# Nanobody substitutions against a toxin-antitoxin repressor

The target is a cytotoxic translational repressor of a toxin-antitoxin stability system, from Bacteria candidate phyla.

Target sequence: MDKIEKFLAKLTAKERELVATLIRRAICGDLNGLDVKKLKGFGGLYRIRDGKIRVVFEKVDPVNKIVNVDFRDRVYKNL

Starting nanobody, numbered sequentially along the chain: QVQLVESGGGLVQTGGSLRLSCAASGRLYYTEDMGWFRQAPGKEREFVSSISWFGGSTFYANSVKGRFTISRDNAKNTVYLQMNSLKAEDTAVYYCAAREYGRGDPYNPANYNYWGQGTQVTVSS

This is the structural model for those sequences.
């Protein structure tokens, strides 16, 4: 099973709904109001932070690519 | 990247009921909707119903409104189509499909990225 799918599977229903919203917004480029930073040294990778949740995505066309989703520092492992 | 497996098709009499299931696996976090399409012999594949993967919004073709109900169980990654008051014109191969974000509207089969193998529904008098 995909590692992001494994992460999502262990969340509560409420947490999964919140994370799914962040993922949808990242995919669609709907970033207004989100805590977004560009990741230095990775050439086009960005990180959304919301509480303990991190979503790493790549800005590409036609929709952004989700690279990883995890808690805090674990999201950066094996990038 | 997404695999879809339909089940629950079969032979049923006019006025009867049938429930289709679509089990989804693989990379699901890009999925905006899952839907059902059907194709009768010699006809084009047509939209039946769809449901938002995360939001729960549902859509129905006019020909099935009030008779069919789409639902989902996100714990099982499964979508259901409850078909009631079945008619002969409902006879078709029913396909489960998944549409990723950034595609067009949910009614056009060309906008769906992944398809199941289909399950036959036959409604006899």
């Amino acid at each position: 099973m995909d590692k992001i799918e494994k992460f999502l599977a262990k969340l509560t229903a409420k947490e999964r709904e919140l994370v799914a919203t962040l993922i949808r917004r990242a995919i669609c480029g709907d970033l207004n109001g989100l805590d977004v930073k560009k990741l230095k040294g990775f050439g086009g990778l960005y990180r959304i932070r919301d509480g303990k949740i991190r979503v790493v995505f790549e800005k590409v066309d036609p929709v952004n690519k989700i690279v990883n989703v995890d808690f805090r520092d674990r999201v950066y492992k094996n990038l | 990247q997404v695999q879809l497996v339909e089940s629950g098709g079969g032979l049923v009499q006019t006025g009867g009921s049938l429930r289709l299931s679509c089990a989804a696996s693989g990379r699901l976090y890009y999925t905006e909707d899952m839907g059902w399409f059907r194709q009768a012999p010699g006809k084009e594949r047509e939209f039946v119903s769809s449901i938002s993967w995360f939001g729960g919004s549902t859509f129905y073709a006019n020909s099935v409104k009030g008779r069919f109900t789409i639902s989902r169980d996100n714990a099982k990654n499964t979508v259901y189509l409850q078909m009631n008051s079945l008619k002969a014109e409902d006879t078709a191969v029913y396909y489960c499909a998944a549409r990723e974000y950034g595609r067009g509207d949910p009614y056009n089969p060309a906008n769906y990225n992944y398809w199941g193998q289909g399950t036959q529904v036959t409604v006899s008098s």

All structures and outcomes here are computed predictions, not laboratory measurements.

## The CDR1 and CDR2 loops

What happens when the binder's Leu28 goes to Met and Tyr29 to Phe, both in CDR1?

Prediction: The pair is expected to hurt greatly. Leu28 and Tyr29 originally make backbone hydrogen bonds to the target's Glu5. Tyr29 also hydrogen bonds to the target's Asp2 and packs against Asp2, Ile4, Glu5, Ile23 and Ile66. Phe lacks the tyrosine hydroxyl, which may matter, but the variant has no reliable pose to inspect.

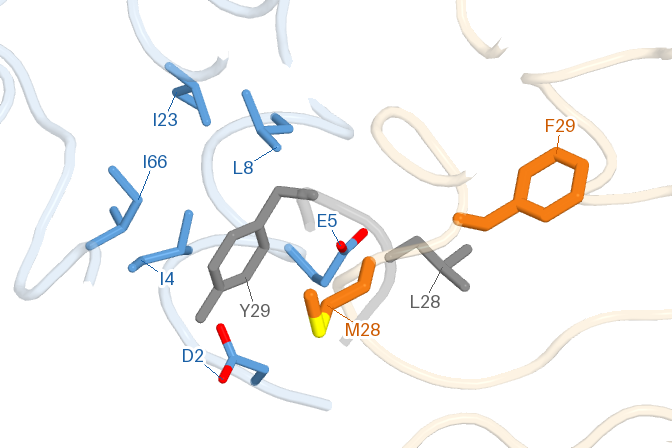
Leu28 to Met and Tyr29 to Phe on the earlier pose near target Asp2 and Glu5, with old side chains gray, new ones orange and target residues blue. The close-ups each come from a single predicted structure, whose polar contacts are dashed; the text counts only contacts that most of the models share.

What if Tyr29 to Phe comes with Tyr101 to Gln in CDR3?

Prediction: This is expected to hurt badly. Tyr101 lies against Arg24, Ile27 and Cys28 on a target helix, and polar Gln offers less nonpolar surface. No convincing complex forms in the model, and either substitution could be responsible.

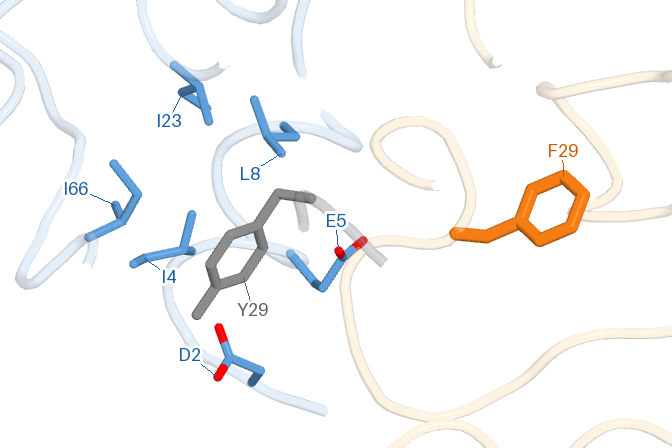
Tyr29 to Phe on the earlier pose, near target Asp2, Ile4 and Glu5.

How does Ser52 to Lys in CDR2 fare?

Prediction: It is expected to help, and Lys52 joins the best design so far. Neither side chain makes lasting contact with the target, so the contacts do not explain the gain.

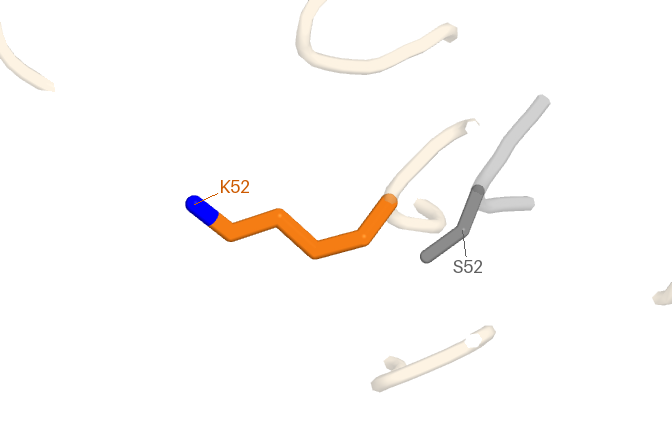
Ser52 to Lys, with no target residue close enough to draw.

## CDR1 and CDR3

What comes of Leu28 to Phe with Tyr101 to Lys?

Prediction: Together they are expected to hurt severely, and the binder's placement becomes uncertain. Phe adds bulk where the backbone bonds to the target's Glu5, while Lys puts a positive charge beside the target's Arg24. Crowding and repulsion are both plausible.

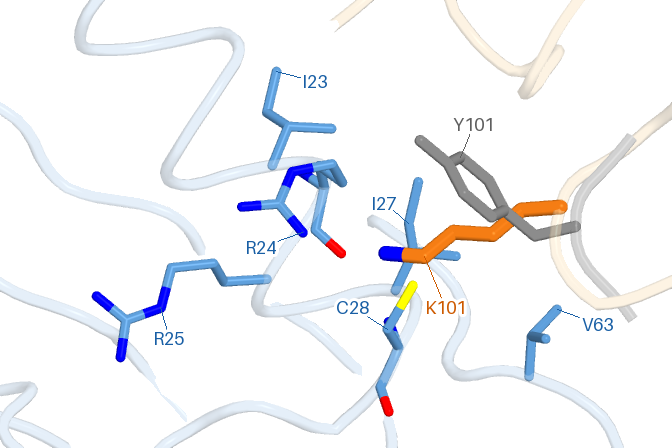
Tyr101 to Lys on the earlier pose, near target Arg24, Ile27 and Cys28.

Consider Tyr29 to Phe with Tyr30 to Val. What follows?

Prediction: The variant is expected to hurt greatly and has no dependable pose. Tyr30 normally rests on the target's Ile27 and Ile66 and hydrogen bonds to the backbone of Ile66, in a strand. Val is shorter, and neither replacement has a hydroxyl, so two polar anchors may be lost at once.

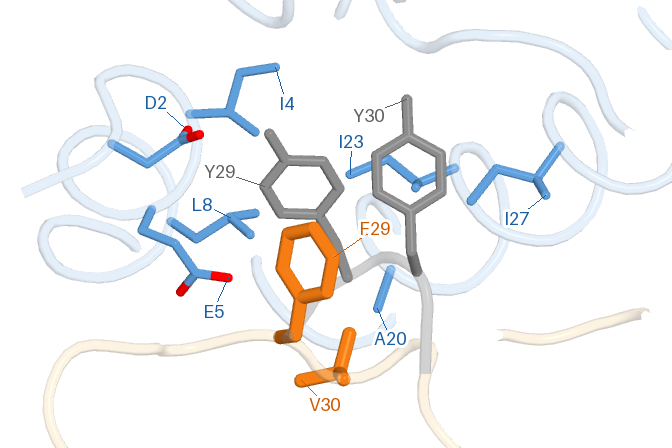
Tyr29 to Phe and Tyr30 to Val on the earlier pose, near target Asp2, Ile23 and Ile27.

What about Gly26 to Glu in CDR1, alongside Tyr29 to Met?

Prediction: These are expected to hurt heavily, leaving no reliable pose. Gly26 only grazes the target's Glu5, and Glu would bring like charges together. Met gives up both the ring and the hydroxyl of Tyr29. Their effects cannot be separated.

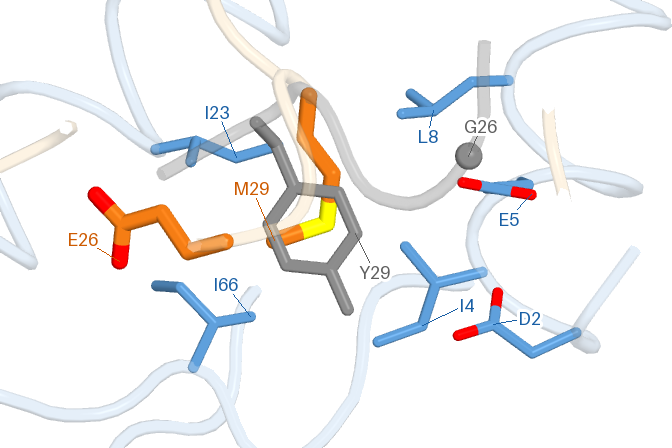
Gly26 to Glu and Tyr29 to Met, near target Asp2, Ile4 and Glu5.

And Gly26 to Glu with Gly102 to Pro in CDR3?

Prediction: The combination is expected to hurt sharply, with no settled placement. These glycines merely brush the target, at Glu5 and Val63 respectively. Glycine permits backbone angles that other residues resist, proline especially, so altered loop shapes could be the cause.

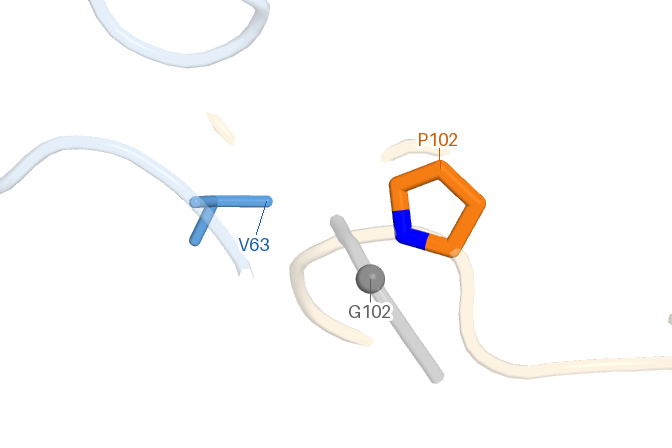
Gly102 to Pro on the earlier pose, near target Val63.

## Around the target's Arg24 and Glu5

What does Tyr101 to Ile do alone?

Prediction: It is expected to make little difference, and it is not kept. Ile still packs on the target's Arg24 and Ile27 but loses Cys28, while the binder's Glu32 gains a salt bridge to Arg24. The loss and gain may cancel, and an aromatic ring appears unnecessary here.

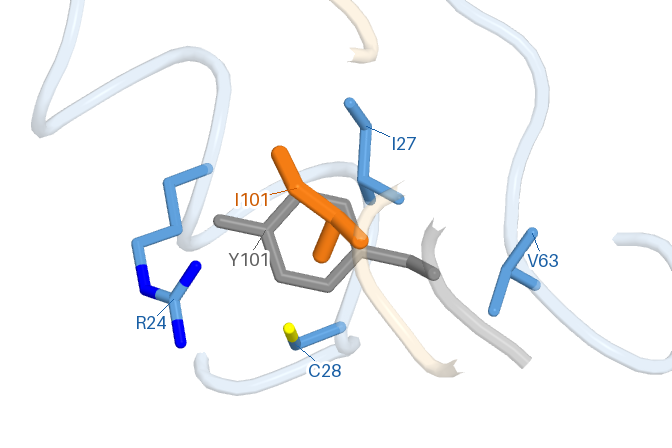
Tyr101 to Ile, near target Arg24, Ile27 and Cys28.

Suppose Leu28 to Asn accompanies Tyr101 to Ile. What then?

Prediction: This pairing is expected to hurt greatly, and no trustworthy pose emerges. Since Ile101 alone is neutral, suspicion falls on Asn28. Leu28 bonds to the target's Glu5 through its backbone, but its nonpolar side chain may help hold that backbone in place.

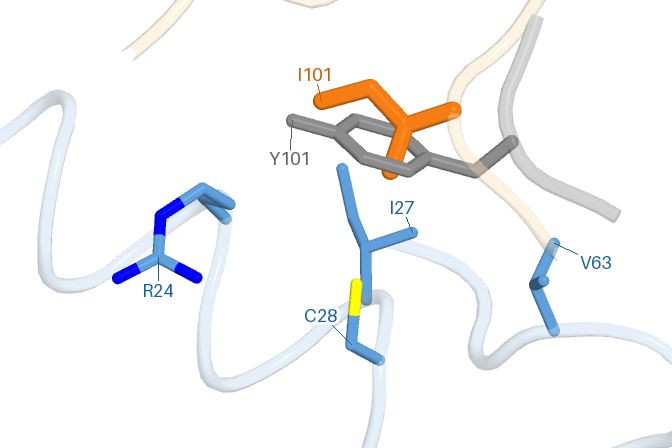
Tyr101 to Ile on the earlier pose, near target Arg24, Ile27 and Val63.

How does Arg27 to Lys in CDR1 combine with Tyr101 to Ile?

Prediction: The two are expected to help, and both join Lys52 in the best design so far. The binder's Arg27 only skims the target's Asp2 and Glu5, whereas Lys packs on Asp2, keeping a positive charge near that acid. Ile101 again packs on the target's Arg24 and Ile27, and the Glu32 salt bridge appears again. Because Ile101 alone changes little, Lys27 probably supplies the gain, by itself or in concert with it.

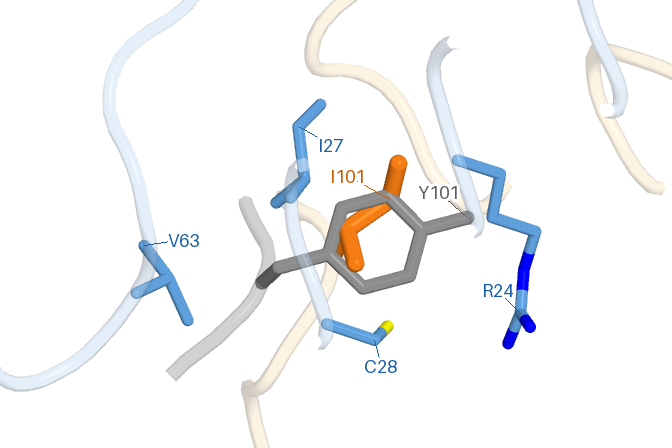
Tyr101 to Ile, with target Arg24, Ile27, Cys28 and Val63.

## Along CDR1, with CDR3 position 101

What is the effect of Thr31 to Leu in CDR1?

Prediction: It is expected neither to help nor to hurt, so Thr31 stays. Neither residue steadily contacts the target, and the added nonpolar surface apparently finds no partner.

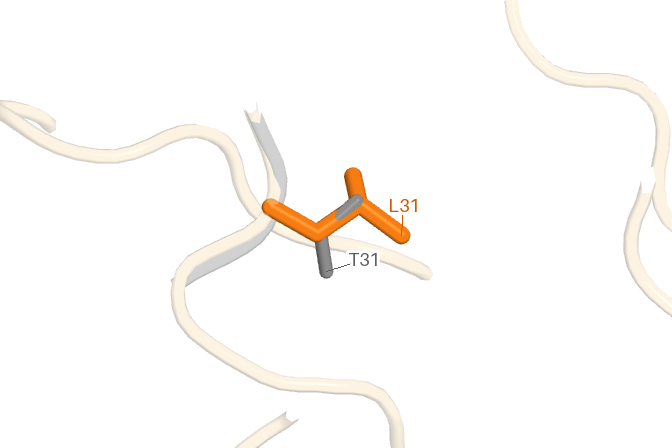
Thr31 to Leu, with no target residue near enough to show.

What results from Lys27 to Pro with Leu28 to Phe?

Prediction: They are expected to hurt greatly. Pro27 trades packing on the target's Asp2 for glancing contact with Asp2 and Glu5. Phe28 packs on Glu5, but the backbone hydrogen bonds to Glu5 from binder positions 28 and 29 both vanish. Rigid proline, the bulky ring or both probably shift the loop.

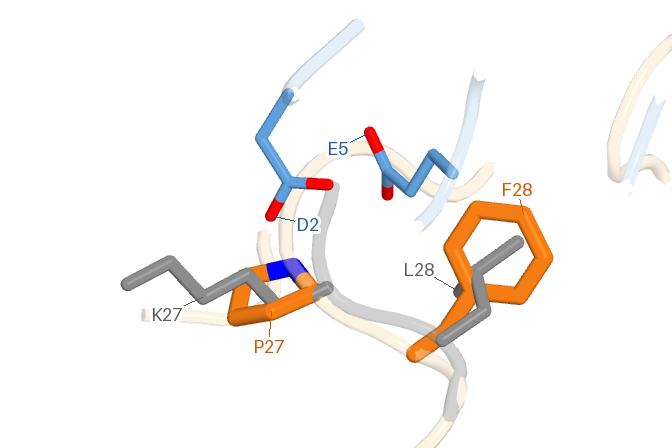
Lys27 to Pro and Leu28 to Phe, near target Asp2 and Glu5.

What if Lys27 goes back to Arg and Ile101 to Pro?

Prediction: This is expected to hurt severely, with no credible pose. Arg27 has already been tolerated alongside Ile101, so proline is the likelier cause. It constrains the backbone and may be unable to reproduce the packing of Ile on the target's Arg24 and Ile27.

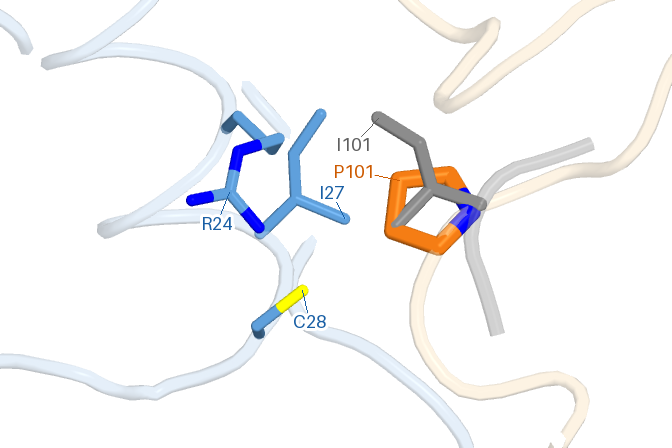
Ile101 to Pro, near target Arg24, Ile27 and Cys28.

How do Leu28 to Asn and Tyr30 to Val fare together?

Prediction: They are expected to hurt badly, and the model cannot place the binder with confidence. Asn may unsettle the backbone bond to the target's Glu5, and Val may fall short of the target's Ile27 and Ile66. Neither is tested alone.

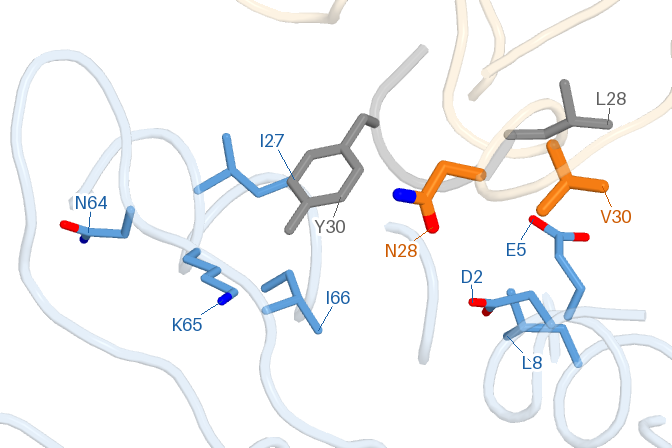
Leu28 to Asn and Tyr30 to Val on the earlier pose, near target Glu5, Ile27 and Ile66.

What about Tyr29 to His with Glu32 to Tyr?

Prediction: The variant is expected to hurt greatly and lacks a reliable pose. Tyr29 at this stage packs on the target's Asp2, Ile4, Glu5, Leu8 and Ile23. His is shorter and more polar, and may fit that site poorly. Uncharged Tyr32 also cannot keep the salt bridge to the target's Arg24.

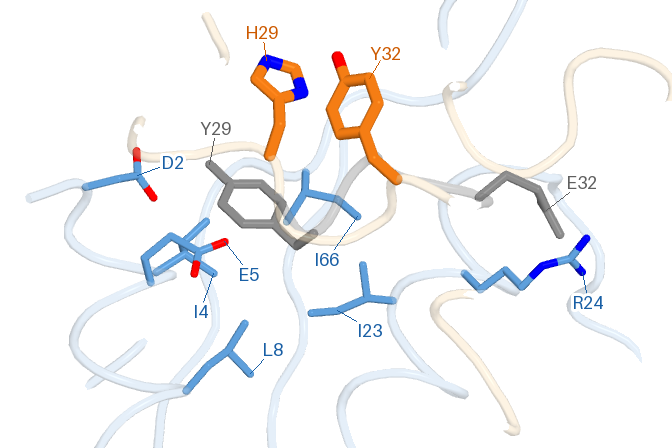
Tyr29 to His and Glu32 to Tyr on the earlier pose, near target Asp2, Ile23 and Arg24.

What does Tyr29 to Phe do by itself?

Prediction: Removing just the hydroxyl is expected to hurt greatly. Phe keeps the backbone bond to the target's Glu5 and the packing on Ile4, Glu5 and Ile23, but loses the hydrogen bond to Asp2 and the packing on Asp2 and Leu8. The hydroxyl therefore seems to be a key anchor, which could also account for the earlier Phe29 variants.

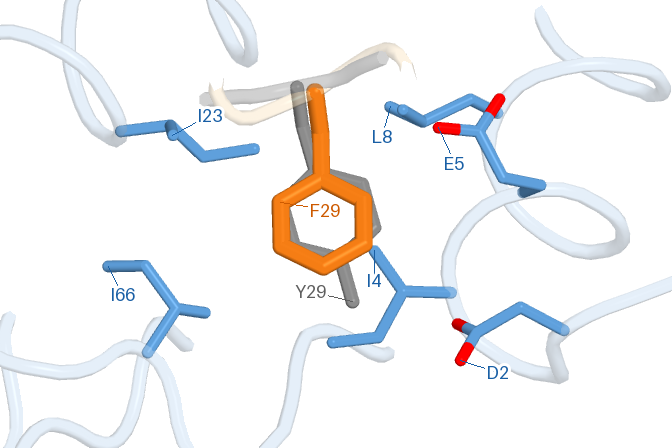
Tyr29 to Phe, near target Asp2, Ile4, Glu5, Leu8 and Ile23.

How about Tyr29 to Thr?

Prediction: It is expected to hurt severely, leaving the pose unresolved. Thr has a hydroxyl but holds it close to the backbone, probably too far from the target's Asp2, and has no ring for packing. Reach seems to matter as well as chemistry.

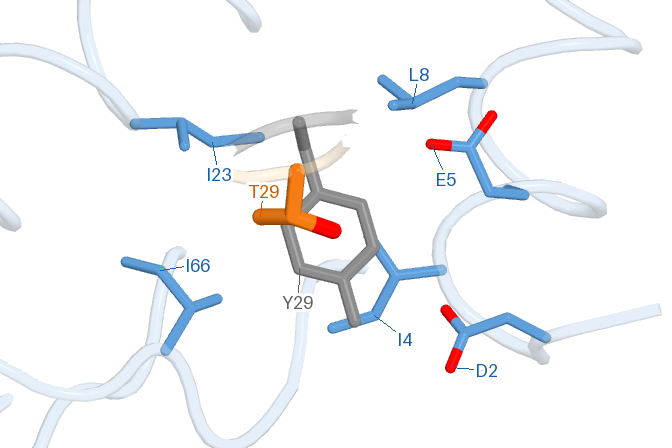
Tyr29 to Thr on the earlier pose, near target Asp2, Ile4 and Ile23.

And Leu28 to Phe with Tyr29 to Ile?

Prediction: These are expected to hurt heavily, with no dependable complex. The side chain of Ile cannot hydrogen bond to the target's Asp2, and Phe28 may disturb the backbone near Glu5, though their shares are unknown.

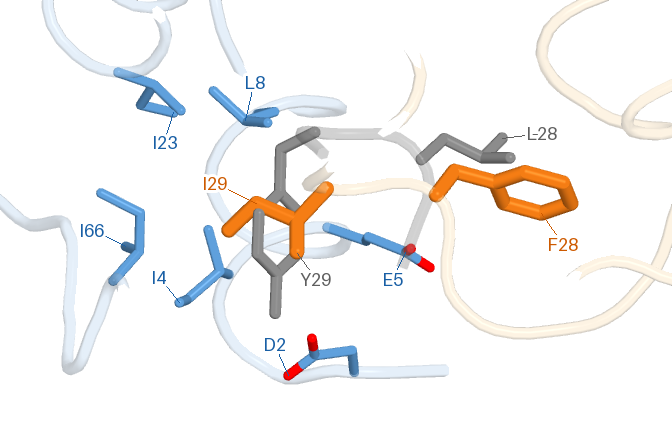
Leu28 to Phe and Tyr29 to Ile, near target Asp2, Glu5 and Ile23.

## Binder positions 34 and 54

What follows from Met34 to Ile in CDR1 with Phe54 to Leu in CDR2?

Prediction: The pair is expected to help, and both are kept. Phe54 packs only on the target's Ala20, while Leu reaches Ala20, Thr21 and Arg24, suggesting that its branched shape suits this helix face. Position 34 has no steady target contact before or after, but an indirect contribution remains possible.

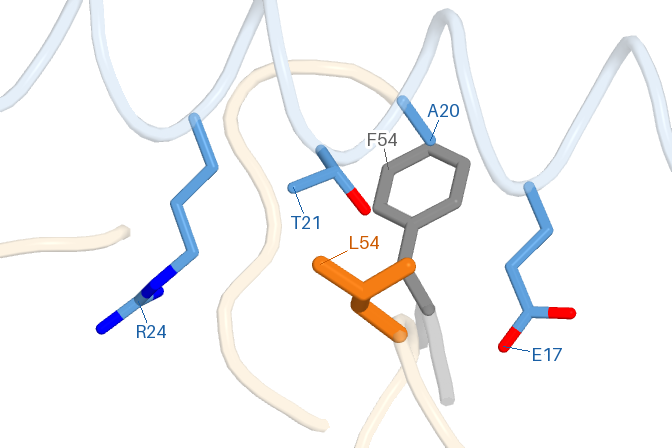
Phe54 to Leu, near target Glu17, Ala20, Thr21 and Arg24.

## The whole interface

The best design overall carries Arg27 to Lys, Met34 to Ile, Ser52 to Lys, Phe54 to Leu and Tyr101 to Ile. It is predicted to be far better than the start, with a confidently modelled interface.

Final sequence: QVQLVESGGGLVQTGGSLRLSCAASGKLYYTEDIGWFRQAPGKEREFVSSIKWLGGSTFYANSVKGRFTISRDNAKNTVYLQMNSLKAEDTAVYYCAAREIGRGDPYNPANYNYWGQGTQVTVSS

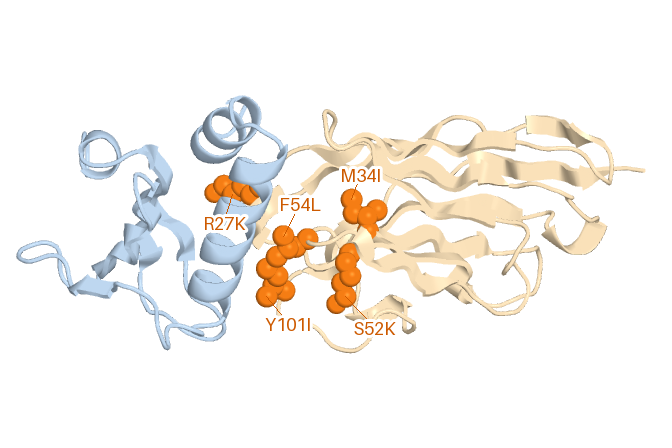
The final complex, with the target pale blue, the binder pale orange and side chains that differ from the start as orange spheres.

The predictions favor Tyr at binder position 29 above all, with its ring against the target's Ile4, Leu8, Ile23 and Ile66 and its hydroxyl reaching Asp2. They favor keeping Leu28, whose backbone joins that of Tyr29 in bonding to the target's Glu5, and Tyr30, which covers the target's Ile27 and Ile66. Both of these are replaced only in paired substitutions, so their individual importance is less certain.

Around the target's Arg24, the preferred arrangement has nonpolar side chains at binder positions 54 and 101, here Leu and Ile, with acidic Glu32 supplying a salt bridge. Lys27, Lys52 and Ile34 also belong to favored variants, though none makes a steady contact in the final model.

The predictions argue against replacing Tyr29 or losing the backbone bonds to the target's Glu5. With the caution that the evidence comes from pairs, they also disfavor Glu at binder position 26, Tyr at 32, Gln or Lys at 101, and proline at 27, 101 or 102.